Shaping a minibinder against venom allergen 2

An arginine on one helix of venom allergen 2, from the fire ant Solenopsis invicta, is the landmark of this site. Our starting design, a 93-residue helical minibinder, surrounds it with acidic and aromatic side chains. All structures here are computed, so read every binding effect as a prediction rather than a measurement.

Target sequence: DNKELKIIRKDVAECLRTLPKCGNQPDDPLARVDVWHCAMAKRGVYDNPDPAVIKERSMKMCTKIITDPANVENCKKVASRCVDRETQGPKSNRQKAVNIIGCALRAGVAETTVLARKK

Starting binder: MDELDRRLLRKVLSEEELKEFEKVFNEDLDAAYDILSRLVGFDAFEIIAYALEAEAFYIADNNKDPDKYSPEELERVKRARLENAEKALERYR

Backbone model:
Amino acid sequence: DNKELKIIRKDVAECLRTLPKCGNQPDDPLARVDVWHCAMAKRGVYDNPDPAVIKERSMKMCTKIITDPANVENCKKVASRCVDRETQGPKSNRQKAVNIIGCALRAGVAETTVLARKK
Amino acid sequence: MDELDRRLLRKVLSEEELKEFEKVFNEDLDAAYDILSRLVGFDAFEIIAYALEAEAFYIADNNKDPDKYSPEELERVKRARLENAEKALERYR
């Protein structure tokens, strides 16, 4: 949906403005865990710490930011795996969300989104 | 929490609020962050939280085993993120 995508693009731009790059972080803002976490948190993906809810909301986000059906399905599989993997153990809910994003970015999901720079 | 964390938090919290935050932070990090977000608003909270968790974000960005980072590297990252956070908070005064 173009309206939801405009909101997400605005959220990414705002996150980039509030989170200046530091250290060895990637130059591409959509390769940065902190930018993605910030944008997804603004959409409420992590408001409920129940892993099942995070998974549901993450999968719904896949459908909003990816147009190719095969890439949507891959995004959903990655989201499910990353939530299952990264919500184990005693870490805070915020740290778990950070690690979920890191897991998804390592799996290459960001490059398949309409947010990514072309070529 | 270390002294760099306290320096950042003093930009937005009174000494009384900082003492309360640190007490809760040591007991329940999620509860502490809920308190902080209520006190400072969402955007300021995000700036601060990312600085407090600089090591976790750096590890996630660089995809290395946490045990393979030197303490000096992690301290450098922490300091840089805190300095950036202080600058970013100027907009929300």

The binder meets the target mainly through its fourth helix, flanked by its third and fifth. Each step makes substitutions in the running best binder, and only improvements carry forward.

We begin with Glu46Tyr in the fourth helix, where the glutamate forms a salt bridge with that landmark, target Arg94. The variant is predicted to bind the target worse. It cannot be placed reliably, so loss of the charge pair is only a possible cause.

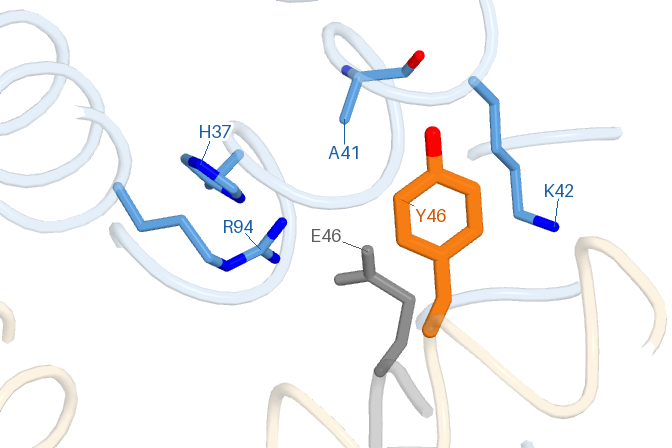
Glu46Tyr, with the old side chain gray, the new one orange, and target His37, Ala41, Lys42 and Arg94 blue. Each close-up shows one of several predicted models, with close polar atoms joined by dashes; the text counts only contacts that most of the models share.

Further along that helix, Phe57Arg replaces a ring lying against target Val33, Asp34 and Val98. For this variant, the modeled interface binds worse. The pose is uncertain, but a charged group plausibly suits the two valines poorly.

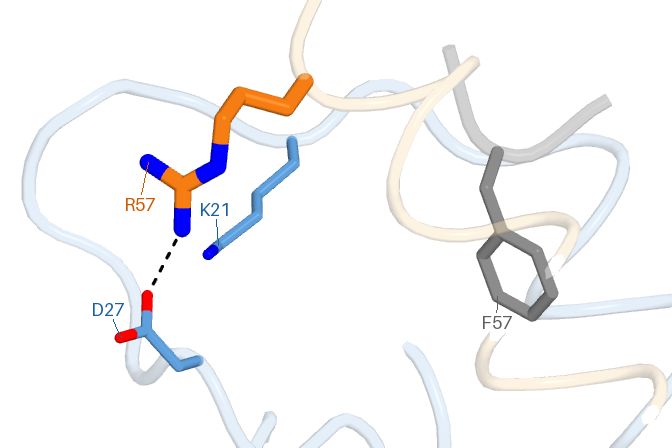
Phe57Arg, with the old binder laid onto the new pose and target Lys21 and Asp27 drawn.

Ala60Tyr enlarges a fourth-helix residue that touches target Val33. The variant is expected to bind about as strongly as the running best. No dependable pose emerges to show what the ring does, and the alanine stays.

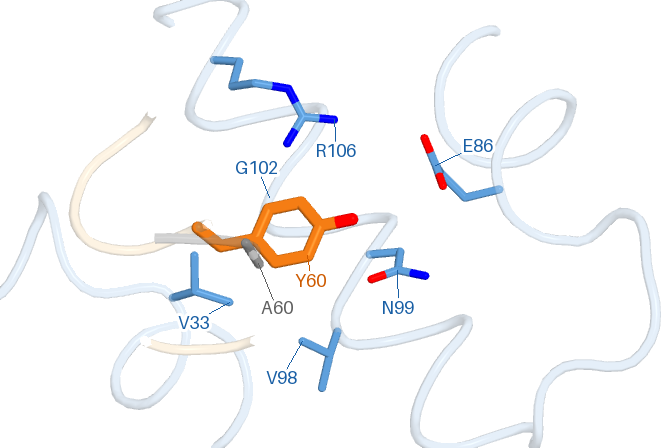
Ala60Tyr with target Val33, Glu86, Asn99 and Arg106.

In the fifth helix, Arg91Thr removes a positive charge close to target Arg17. The binder's predicted hold is essentially unchanged. Threonine makes no lasting contact, which suggests that the like charges cost little to begin with.

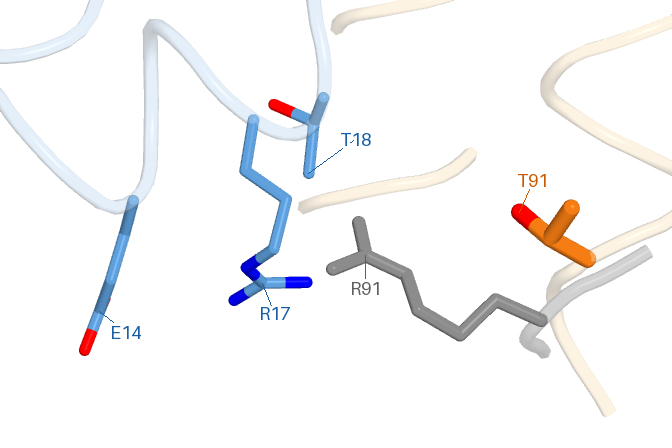
Arg91Thr with target Glu14, Arg17 and Thr18.

The next step pairs Lys64Pro, in a loop with no regular target contact, with Ala80Glu, where the fifth helix just grazes target Cys22. Once both are introduced, the computed interaction strengthens. The proline rests on target Arg106, while the glutamate lies against target Cys22 and hydrogen-bonds to the backbone of Gly23. Either could be responsible, and both carry forward.

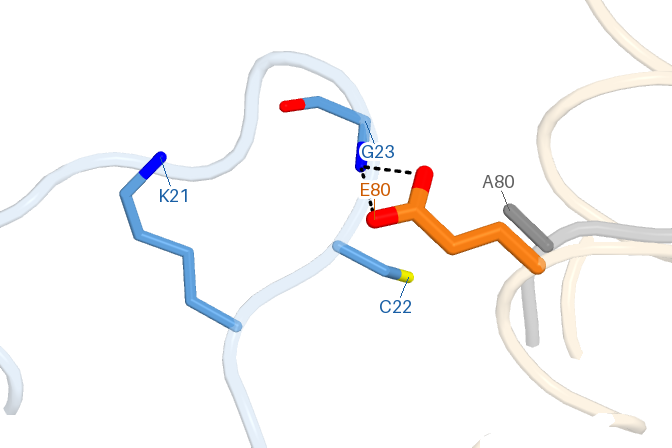
Ala80Glu with target Lys21, Cys22 and Gly23.

Glu46Trp puts a bulky ring in place of the glutamate paired with target Arg94. Against the new running best, the variant is predicted to bind more weakly. Its placement is unreliable, so we can only suspect that the lost charge and added bulk together are too costly.

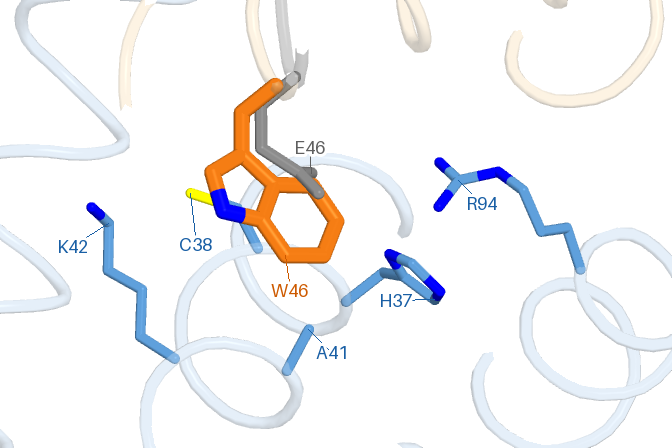
Glu46Trp with target His37, Cys38, Ala41, Lys42 and Arg94.

Asp61Trp alters a fourth-helix aspartate that touches target Arg32 and Val33, hydrogen-bonds to Gln25 and the Val33 backbone, and sits near the like-charged Asp34. In the model, the variant binds about as well. Tryptophan covers target Pro26, Arg32 and Val33 and bonds to the Ala31 backbone, apparently an even trade.

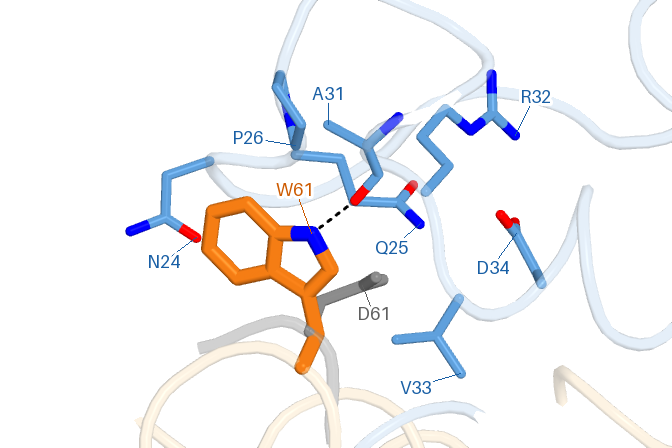
Asp61Trp with target Gln25, Pro26, Ala31, Arg32, Val33 and Asp34.

Glu46Tyr now returns on the updated binder, again removing the salt bridge to target Arg94. This time the interface is predicted to bind much as before. Tyrosine leans on target Ala41, which may offset the loss, so the bridge seems replaceable in some backgrounds.

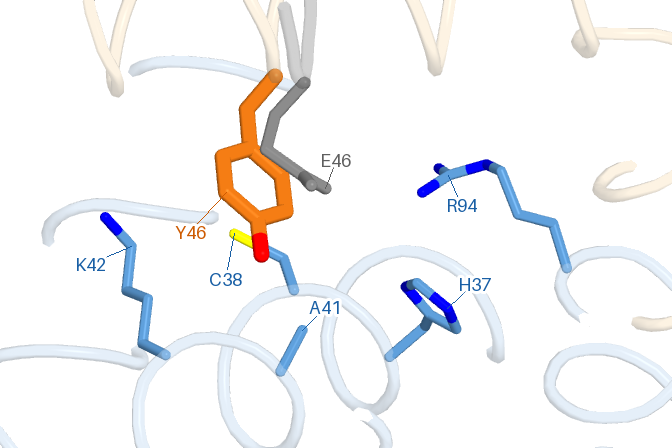
Glu46Tyr with target His37, Cys38, Ala41, Lys42 and Arg94.

Arg81Asn shortens a fifth-helix residue that touches target Cys22, hydrogen-bonds to Gln25 and pairs with Asp34, close to the positive Arg32. Computed binding is about as strong as for the running best. The pose shifts, and asparagine keeps the contact with target Cys22 while bonding to Asn24. Losing an attraction and a repulsion together may roughly balance out.

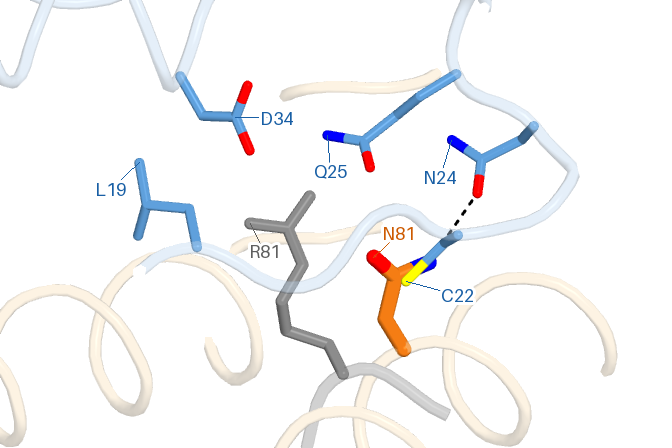
Arg81Asn with target Cys22, Asn24, Gln25 and Asp34.

Tyr58Phe strips the hydroxyl from a fourth-helix ring that both touches and hydrogen-bonds to target Asn24. The modeled hold stays about the same. Phenylalanine preserves the packing without the bond, so the hydroxyl probably contributes little.

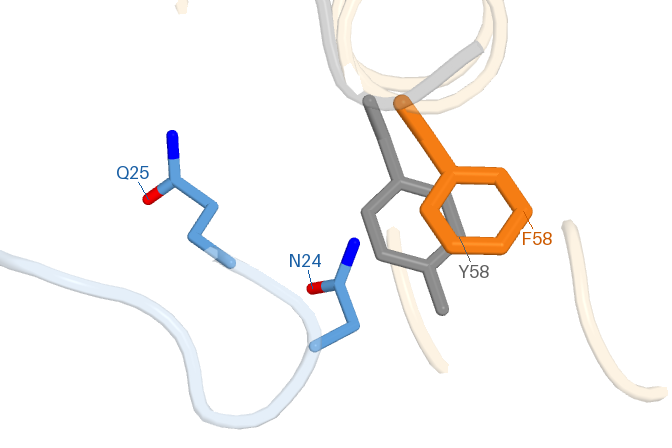
Tyr58Phe with target Asn24 and Gln25.

Asp61Leu and Glu80Thr come together, replacing the aspartate bonded to target Gln25 and the Val33 backbone, and the glutamate bonded to the target's Gly23 backbone. With both in place, the predicted interaction weakens. Leucine touches target Gln25 and Val33, and threonine touches Cys22, but those hydrogen bonds are gone. That may explain the decline, though neither substitution can be blamed alone.

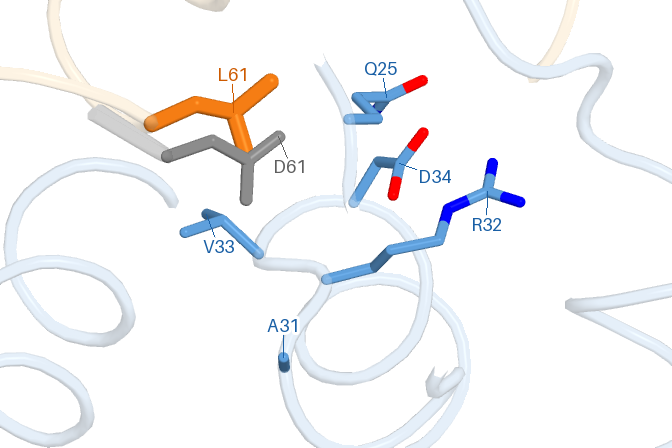
Asp61Leu with target Gln25, Arg32, Val33 and Asp34.

Arg81Tyr revisits the arginine lying among target Cys22, Gln25, Arg32 and Asp34. Compared with the running best, the variant is predicted to bind tighter, and it carries forward. Tyrosine contacts only target Cys22, while elsewhere binder Tyr50 gains packing against target Arg94. Since asparagine also removes the charge but brings no gain, the ring's broad surface is the likelier benefit.

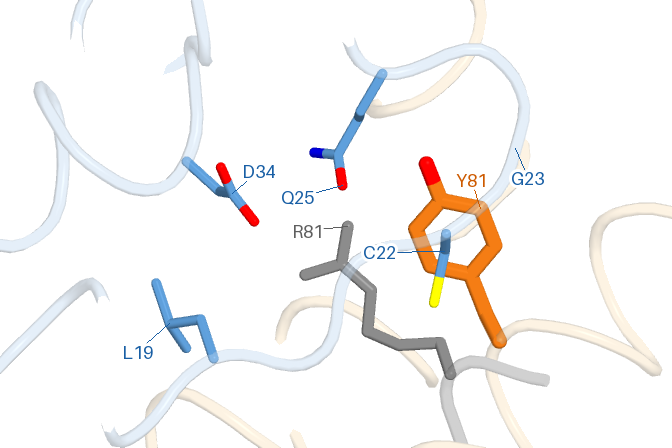
Arg81Tyr with target Leu19, Cys22, Gly23, Gln25 and Asp34.

Ile47Ala trims a fourth-helix side chain resting on target Thr18. The variant is expected to bind the target worse. Alanine hardly reaches the threonine, suggesting that the branched hydrocarbon fills useful space.

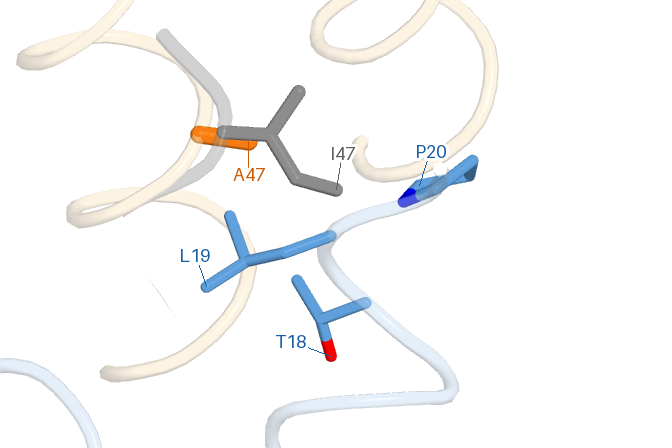
Ile47Ala with target Thr18, Leu19 and Pro20.

Ala60Tyr comes up again, now in a binder whose alanine makes a backbone hydrogen bond to target Arg106. For this variant, the interface is predicted to bind far better, and the tyrosine is kept. It hydrogen-bonds to target Glu86 and Arg106 and lies against Asn99 and Arg106, although binder Asp61 loses its hydrogen bonds. A ring with a polar tip suits such a patch because it can pack and bond at once. The same substitution gives no gain in the starting design, so the changes kept since then may position the helix to use it.

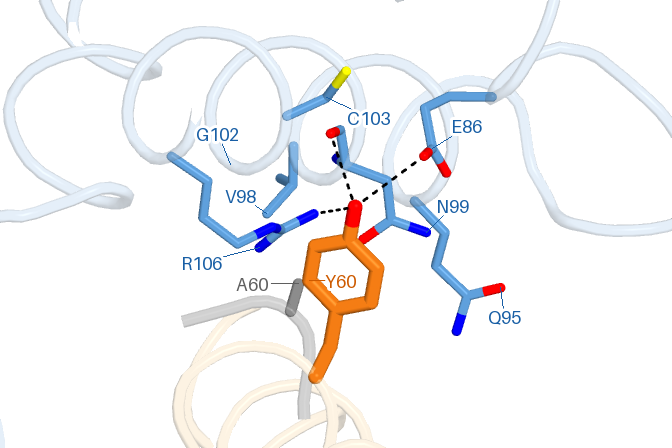
Ala60Tyr with target Glu86, Asn99, Gly102 and Arg106.

Tyr81Asn exchanges the ring on target Cys22 for a small amide. In the model, the variant binds less strongly than the running best. Asparagine still touches the cysteine, so the contact alone does not explain the result, but it fits a preference for the larger aromatic surface.

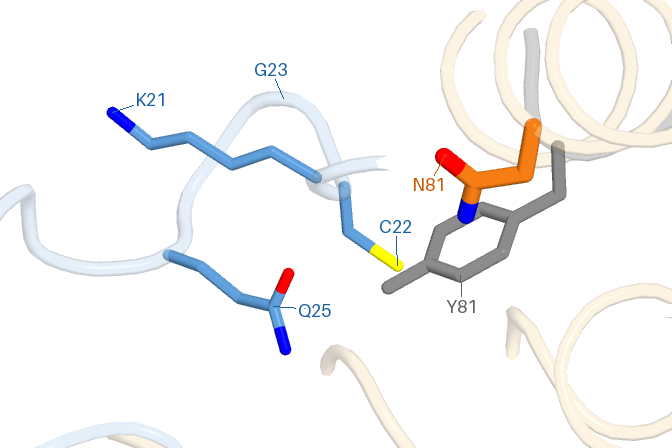
Tyr81Asn with target Lys21, Cys22, Gly23 and Gln25.

Phe57Met puts a flexible chain where the ring meets target Val33, Asp34 and Val98. The binder's predicted hold loosens. Methionine retains the first two contacts but misses Val98, so nonpolar character seems insufficient without the ring's shape.

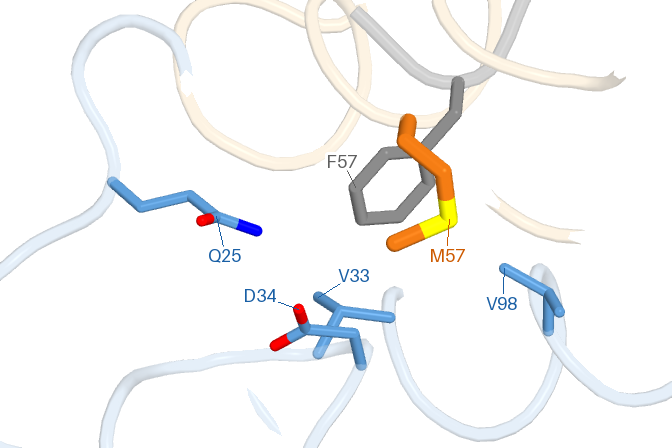
Phe57Met with target Gln25, Val33, Asp34 and Val98.

The best design overall carries Ala60Tyr, Lys64Pro, Ala80Glu and Arg81Tyr. It is predicted to bind far better than the start, and its interface is modeled with confidence.

Final binder: MDELDRRLLRKVLSEEELKEFEKVFNEDLDAAYDILSRLVGFDAFEIIAYALEAEAFYIYDNNPDPDKYSPEELERVKREYLENAEKALERYR

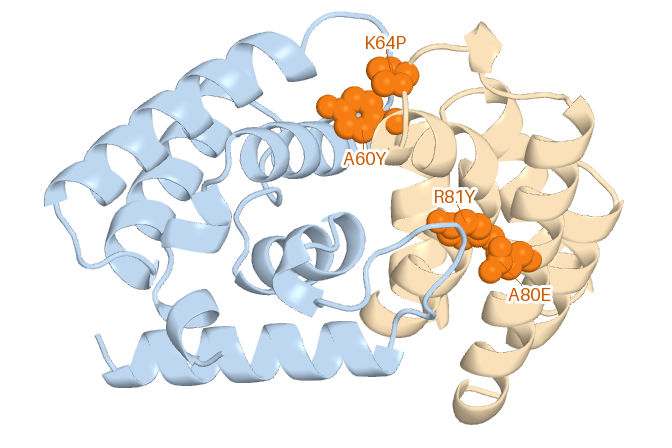
The whole final complex, with the target pale blue, the binder pale orange, and side chains that differ from the start as orange spheres.

For this target, the predictions favor aromatic residues at three binder positions: tyrosine at 60 to reach target Glu86 and Arg106, phenylalanine at 57 across target Val33 and Val98, and tyrosine at 81 on target Cys22. The benefit at 60 appears with the other retained substitutions in place. The models also favor a substantial nonpolar side chain at binder position 47, against target Thr18, and binder Pro64 and Glu80 taken together, with the glutamate bonding to the backbone of target Gly23.

Around target Arg94, the favored design keeps binder Glu46 and Glu53 as charge partners and Tyr33, Phe45 and Tyr50 as packing partners, though only position 46 is tested. Binder positions 58, 61 and 91 each tolerate the single substitution tried there. The predictions argue against bulky rings at 46, which are neutral at best, against giving up the rings at 57 or 81, against shrinking 47, and against removing the hydrogen bonds at 61 and 80 together.